Engineer: The binder covers a surface of helices, loops and strands on a YCII-related domain-containing protein.

Target: MRVMVMVKATPSSEAGAMPDGQLLADMGRYNEELVKAGVMLAGEGLHPSSRGVRVRFSGSTRTVTDGPFTETHELVAGFWLWQVRSMEEAIEWVRRCPNPMPEDSEIEIRPVFEAEDFGPEFTPELREQEERLRQTLASRG

Starting minibinder: GFLSPANAFTFKFYAGFFTNEEIREALDRIYAVLRNGGEDEGITYEDLLEMDEDEFYDLFEIDEDAPQAEKAYEFFRVFVDMR

This is the structural model for those sequences.
């Protein structure tokens, strides 16, 4: 199964306060373990929400709102995509993670939809289209 | 290159915390050198290990008076020193 693993934002990540070298080194070693185990499929850090934009959909209306956004605990500072056998495995990997922030923080784990999670409306043609897209994205490096 | 896939991810994650636009643009240049090994510029890993702060600012076209400039140098040092 695939899981999206979201490092939630904190006041320090929103303010652009860099963690110290020990935290960076600890996270580097942790990420090496993820790669060696074949768990890490992708991962990125995100800019603070001050660089972000929200587009609100309401009927035919599209409203653009520039960041920063105030609900920091709901914001994402970075993420992984993991290949794991179960949610229990994902939780165990997260328990082993050093705190990725210089303050109390949170990681959210969310299962990604797989083809078997869809009903008969997910046709063979749609499955083939999704597979071609995945191959295209994987080949970009 | 000088970054493993894991250290490349760690670099990009924390590079996102920088808020100054000139520094963020410079981090893209820093990442390119660390990831690709600087072969087109003739930069060796030993050159990076011995690079002082002023040489860093010159190489990566960073205004030393820019906000977060010193933090960008400290950040660079961690990834070079980790190997």
């Amino acid at each position: 199964m695939r899981v999206m693993v979201m490092v939630k934002a904190t006041p320090s990540s929103e303010a652009g306060a860099m963690p110290d070298g020990q935290l960076l080194a600890d996270m580097g070693r942790y990420n090496e373990e993820l790669v060696k185990a074949g768990v890490m499929l992708a991962g990125e850090g995100l800019h603070p929400s001050s660089r972000g934009v929200r587009v609100r959909f309401s009927g035919s209306t599209r409203t653009v709102t520039d960041g920063p956004f105030t609900e920091t605990h709901e914001l994402v500072a970075g993420f992984w995509l993991w290949q794991v056998r179960s949610m229990e495995e994902a939780i165990e990997w997260v328990r082993r993670c050093p705190n990725p922030m210089p303050e109390d923080s949170e990681i959210e784990i969310r299962p990604v939809f797989e083809a078997e999670d869809f009903g008969p409306e997910f046709t063979p043609e749609l499955r083939e289209q999704e597979e071609r897209l995945r191959q295209t994205l994987a080949s970009r490096g | 290159g000088f970054l493993s896939p894991a250290n490349a991810f760690t670099f990009k994650f924390y590079a996102g915390f920088f808020t100054n636009e000139e520094i963020r643009e410079a981090l893209d240049r820093i990442y390119a050198v660390l990831r690709n090994g600087g072969e087109d510029e003739g930069i060796t890993y030993e050159d990076l290990l011995e690079m002082d702060e002023d040489e860093f600012y010159d190489l990566f076209e960073i205004d030393e008076d820019a906000p977060q400039a010193e933090k960008a140098y400290e950040f660079f040092r961690v990834f070079v020193d980790m190997r």

Analyst: Every structure and binding effect here is a computed prediction, not a measurement. Substitutions belong to the binder, and the residues they contact to the target. The reference is the best design so far.

Engineer: The first trial combines F13L, Y14F and F17L. Phe13 contacts Val7, Gly45, Ala77 and Gly78; Tyr14 contacts Pro19, Leu23, Leu24 and Met27 and hydrogen-bonds to Pro100's backbone; Phe17 contacts Ser13, Met18 and Met101. How does predicted affinity compare?

Analyst: It falls far short of the reference, with no reliable pose. Losing two rings and a hydroxyl probably weakens the interface, though no single substitution can be blamed.

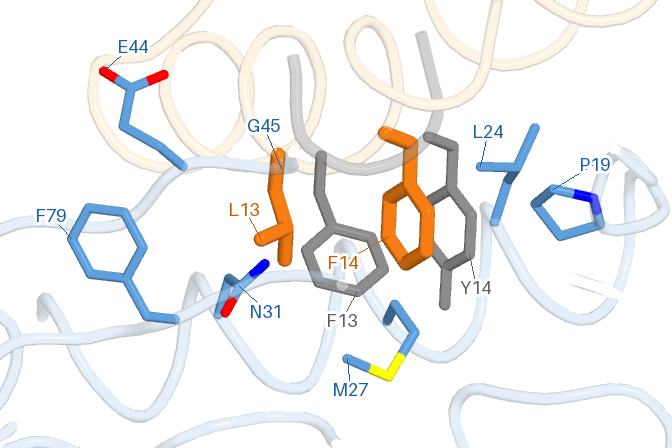
F13L and Y14F near target Pro19, Met27 and Gly45, with old side chains gray, new ones orange and target residues blue. Dashes in these pictures mark polar contacts in a single prediction; some don't hold up in repeat predictions, and the text doesn't count them.

Engineer: Phe75 rests against Met18 and Leu24. Should F75M go into affinity maturation?

Analyst: It is optional; predicted binding barely changes, so Phe75 stays. Methionine keeps only Leu24, but binder Lys71 picks up Met18, Glu74 hydrogen-bonds to Gly21's backbone and Val78 reaches Ala25, perhaps compensating.

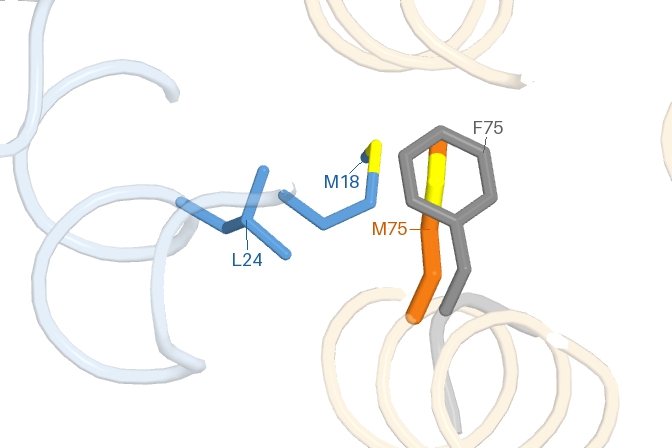
F75M beside target Met18 and Leu24.

Engineer: Next come A6D, T10H and G16T. Ala6 contacts Asn31 and Glu32; Thr10 contacts Met27 and Gly28 and hydrogen-bonds to Asn31; Gly16's backbone hydrogen-bonds to His47. Where does this variant stand?

Analyst: Far behind the reference in predicted binding, without a dependable pose. Aspartate may repel Glu32, and the larger residues may crowd close-fitting sites.

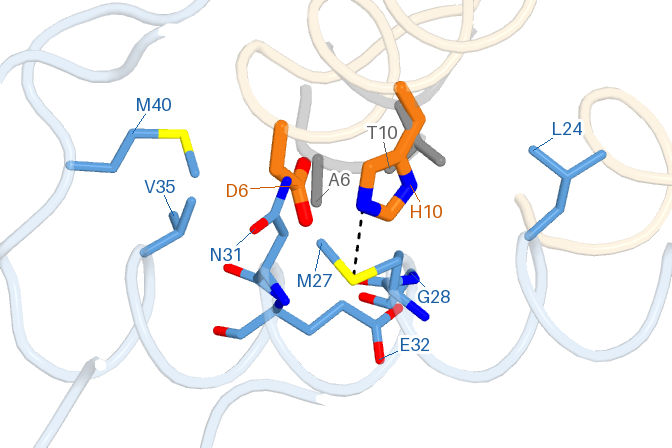
T10H and A6D near target Met27, Asn31 and Glu32.

Engineer: Phe17 lies against Ser13, Met18 and Met101. Is F17W enhancing, neutral or detrimental?

Analyst: Enhancing, by prediction, so it enters the reference. Tryptophan keeps those partners and adds Ala17 and Pro19. Its broader ring probably buries more of this largely nonpolar loop.

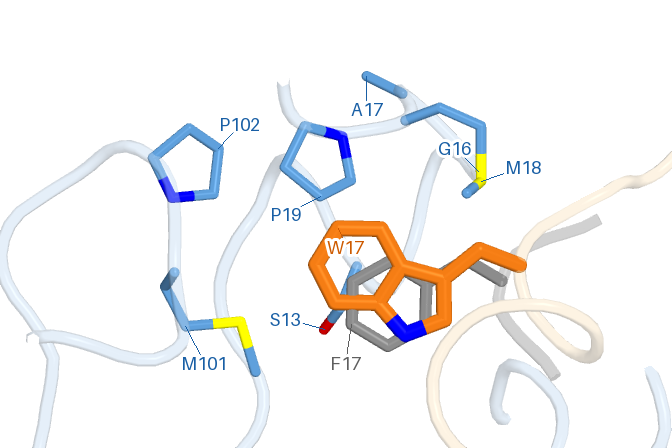
F17W among target Ser13, Ala17, Met18, Pro19 and Met101.

Engineer: How does A6L with T10S compare? Ala6 sits against Asn31 and Glu32, and Thr10 against Met27, Gly28 and Asn31.

Analyst: Predicted affinity falls far below the reference, and no convincing pose emerges. Leucine may be too bulky against the target helix, while serine lacks threonine's packing methyl group.

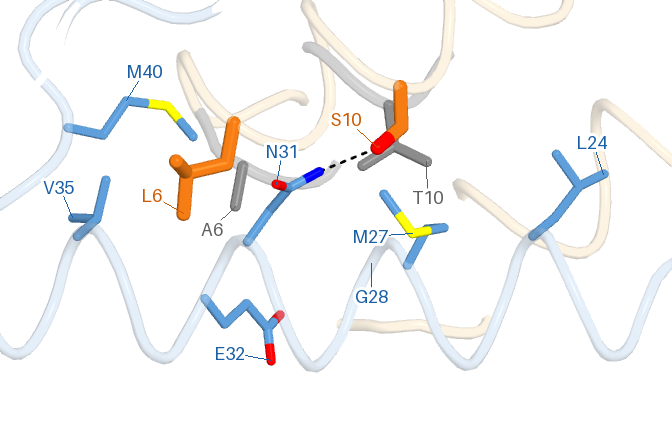
A6L and T10S facing target Met27, Asn31 and Glu32.

Engineer: Gly16 has its backbone bond to His47, and Arg24 lies near the similarly charged Arg51. Should G16S and R24N go forward?

Analyst: Yes; together they are predicted to boost binding, and both join the reference. Ser16 retains the His47 bond, contacts Gly45 and Leu46, and hydrogen-bonds to Leu46's backbone. Asn24 only grazes His47 and Arg51. The added bond, relief of repulsion, or both could explain the gain.

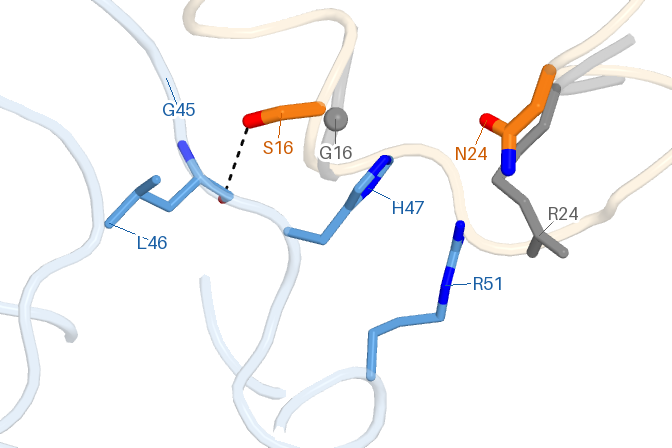
G16S and R24N near target Gly45, Leu46, His47 and Arg51.

Engineer: Where do A6L, F13W and N24I leave us? Ala6 meets Asn31 and Glu32, Phe13 covers Val7, Gly45, Ala77 and Gly78, and Asn24 brushes His47 and Arg51.

Analyst: Far behind the reference in modelled affinity. Leu6 trades Asn31 for Val35, and Ile24 just skims Arg51. Trp13 loses Ala77 but gains Glu44, Phe79 and Trp80. Binder Lys71 gains Met18, while Trp17 loses Ala17. The extra bulk may shift the helix, so new contacts need not mean a better fit.

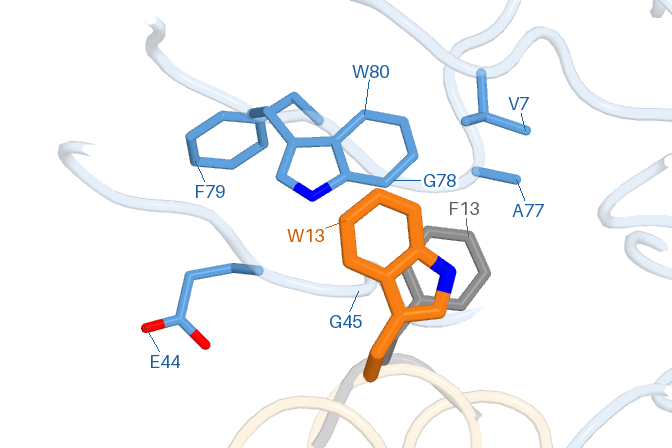
F13W among target Val7, Glu44, Gly45 and Trp80.

Engineer: How would you classify F75G, which removes the ring contacting Met18 and Leu24?

Analyst: Strongly detrimental in the prediction, with no trustworthy pose. Glycine offers no side chain to cover that hydrophobic pair and may also loosen the binder's helix.

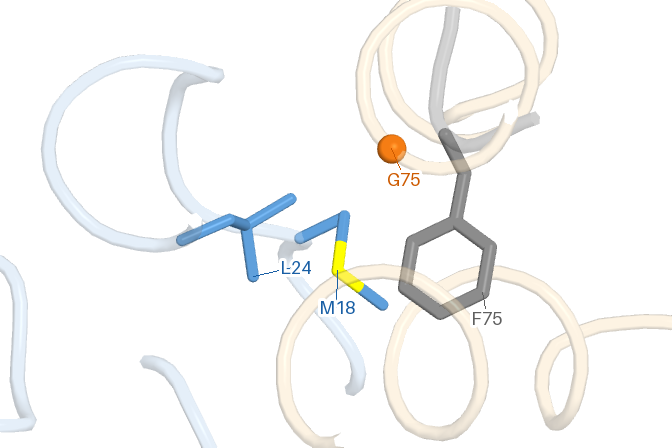
F75G overlaid on the earlier pose, near target Met18 and Leu24.

Engineer: Ser16 touches Gly45 and hydrogen-bonds to Leu46 and His47. How does S16M compare?

Analyst: It is predicted to bind far more weakly than the reference and finds no credible pose. Methionine lacks the hydroxyl and is probably too long for a site that accommodates glycine or serine.

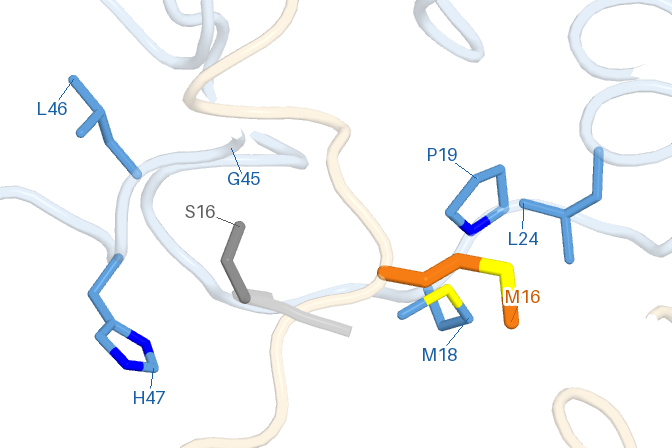
S16M overlaid on the earlier pose, near target Gly45, Leu46 and His47.

Engineer: Should P5E, N7E and T19S go forward? Pro5 has no consistent contact, Asn7 grazes Gly28, and Thr19 brushes Gly16, Pro48 and Arg51.

Analyst: They are optional; predicted binding is about the same, and the reference stays. Glu5 skims Val35, Glu7 has no lasting partner, and Ser19 grazes only Arg51. These positions seem peripheral.

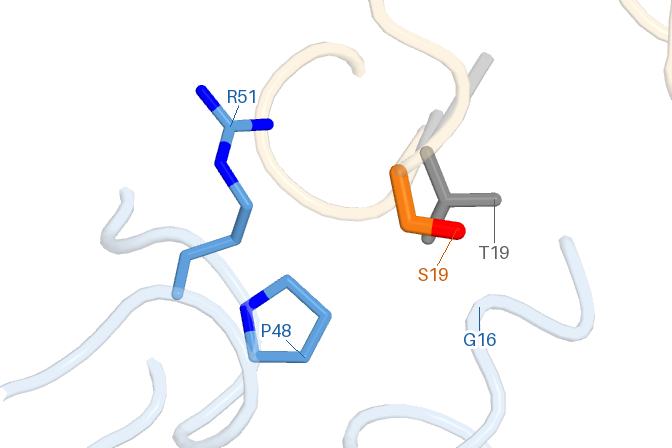
T19S near target Gly16, Pro48 and Arg51.

Engineer: Phe9 contacts Asn31, Met40, Gly43, Glu44 and Trp80, and Phe75 covers Met18 and Leu24. Where does F9P with F75L stand?

Analyst: Far behind the reference by prediction, with an uncertain pose. Proline removes the ring and probably disrupts the binder's first helix, although leucine could contribute to the loss.

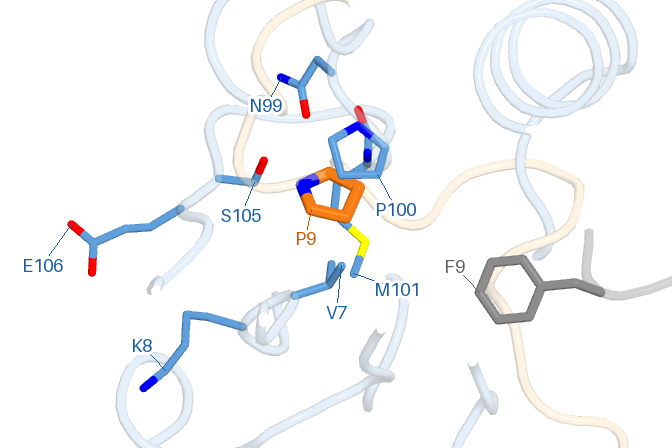
F9P overlaid on the earlier pose, with target Val7, Pro100 and Met101.

Engineer: How would you classify A6L plus F75L, replacing the alanine at Asn31 and Glu32 and the ring at Met18 and Leu24?

Analyst: Severely detrimental to predicted affinity, with no reliable pose. Every variant carrying either substitution fares badly, which suggests a poor fit, but neither appears alone.

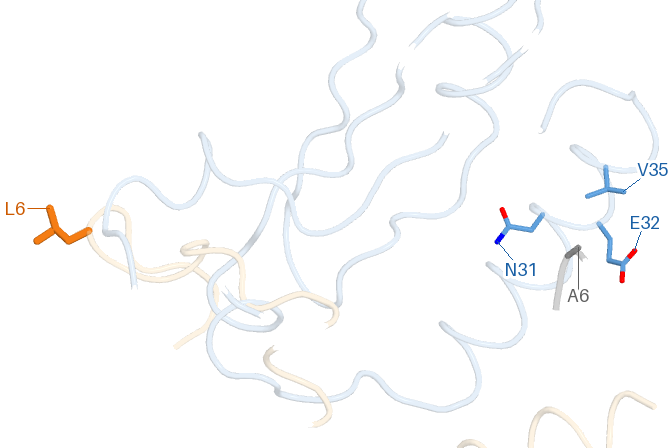
A6L overlaid on the earlier pose, near target Asn31, Glu32 and Val35.

Engineer: Tyr14 now contacts Met18, Pro19, Leu23, Leu24 and Met27 and hydrogen-bonds to Pro100's backbone; Met82 touches Ala25. How does Y14R with M82I compare?

Analyst: It falls far short of the reference in predicted affinity and lacks a convincing pose. Burying arginine's charge among nonpolar residues is a likely cause, though isoleucine's share is unknown.

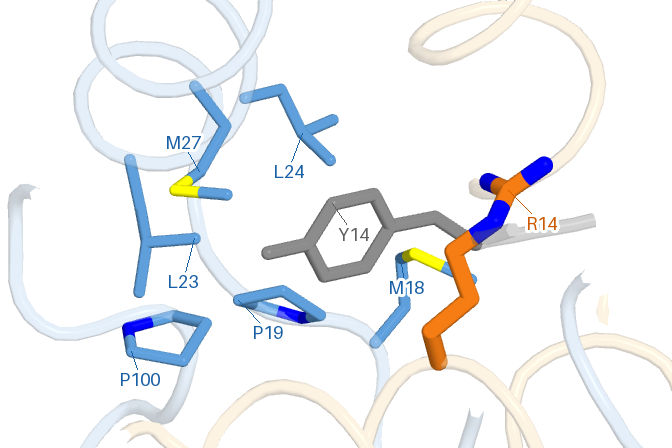
Y14R overlaid on the earlier pose, among target Pro19, Leu24, Met27 and Pro100.

Engineer: Should F75Y, adding a hydroxyl to the ring on Met18 and Leu24, go forward?

Analyst: It is optional; predicted binding seems unaffected, so phenylalanine remains. Tyrosine keeps both contacts, and binder Phe79 reaches Leu24. The hydroxyl apparently adds little.

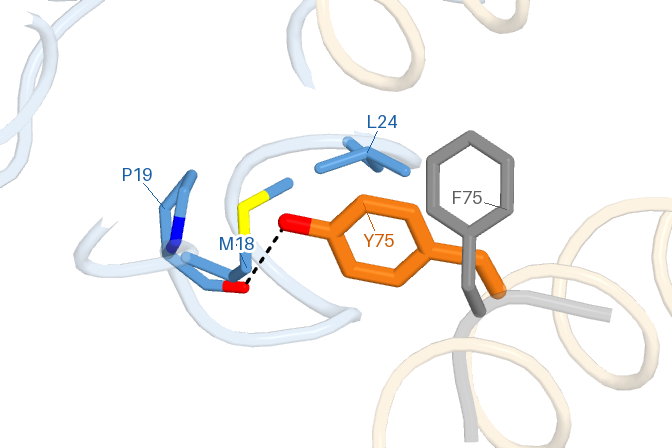
F75Y beside target Met18, Pro19 and Leu24.

Engineer: Where do F9Y, L27A and V78A stand together? Phe9 touches Asn31, Met40, Gly43, Glu44 and Trp80, Leu27 has no regular target partner, and Val78 contacts Leu24.

Analyst: Ahead of the reference in predicted binding, so all three are kept. Tyr9 retains only Met40 and Gly43, Ala27 makes no stable contact, and Ala78 grazes Gly21 and Leu24. Binder Asn24 now hydrogen-bonds to Arg51, while binder Phe79 and Met82 gain Leu24. The binder may settle more favorably, but the credit cannot be divided.

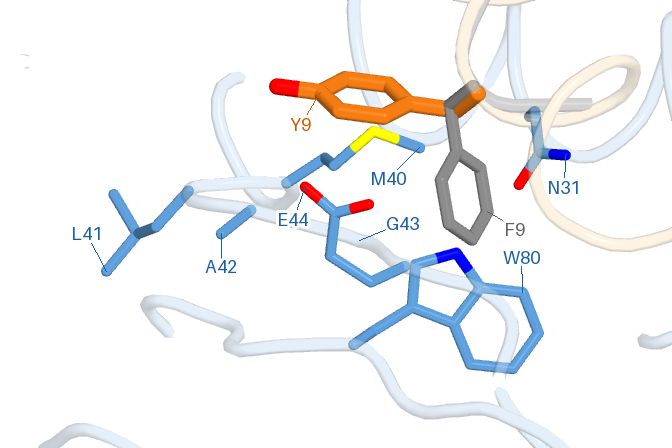
F9Y near target Asn31, Met40, Gly43 and Trp80.

Engineer: Val33 makes no persistent target contact. How would you classify V33F?

Analyst: Detrimental to predicted binding, so valine stays. Phenylalanine has no steady partner either, leaving the loss unexplained by contacts; it may disturb the binder's own packing.

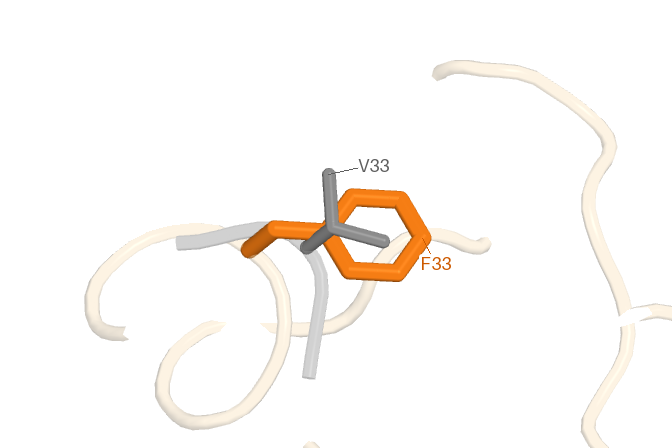
V33F, with no target residue close enough to draw.

Engineer: Which design is best overall, and what does this target want?

Analyst: The best carries F9Y, G16S, F17W, R24N, L27A and V78A. It is predicted to bind far better than the start, with a confidently modelled interface.

Final design: GFLSPANAYTFKFYASWFTNEEINEAADRIYAVLRNGGEDEGITYEDLLEMDEDEFYDLFEIDEDAPQAEKAYEFFRAFVDMR

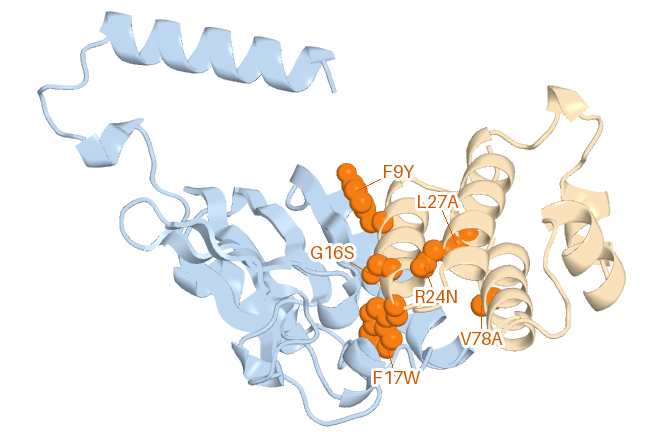
The final complex, target pale blue and binder pale orange, with substituted side chains as orange spheres.

Analyst: The predictions favor an aromatic face on the binder's first helix: Tyr9 at Met40, Phe13 over the strands, Tyr14 in the nonpolar pocket by Pro100, and Trp17 across Met18 and Pro19. Alongside these, they favor compact Ala6 and Thr10 near Asn31, and Ser16 hydrogen-bonding to Leu46 and His47. Binder Lys12 adds a salt bridge to Glu44, and neutral Asn24 suits Arg51. Position 75 accepts phenylalanine, tyrosine or methionine, covering Leu24 with binder Phe79 and Met82.

They disfavor methionine at 16, glycine at 75 and phenylalanine at 33. On evidence from combined substitutions only, they also argue against bulk at 6, proline at 9, resizing Phe13, charge at 14 and leucine at 75.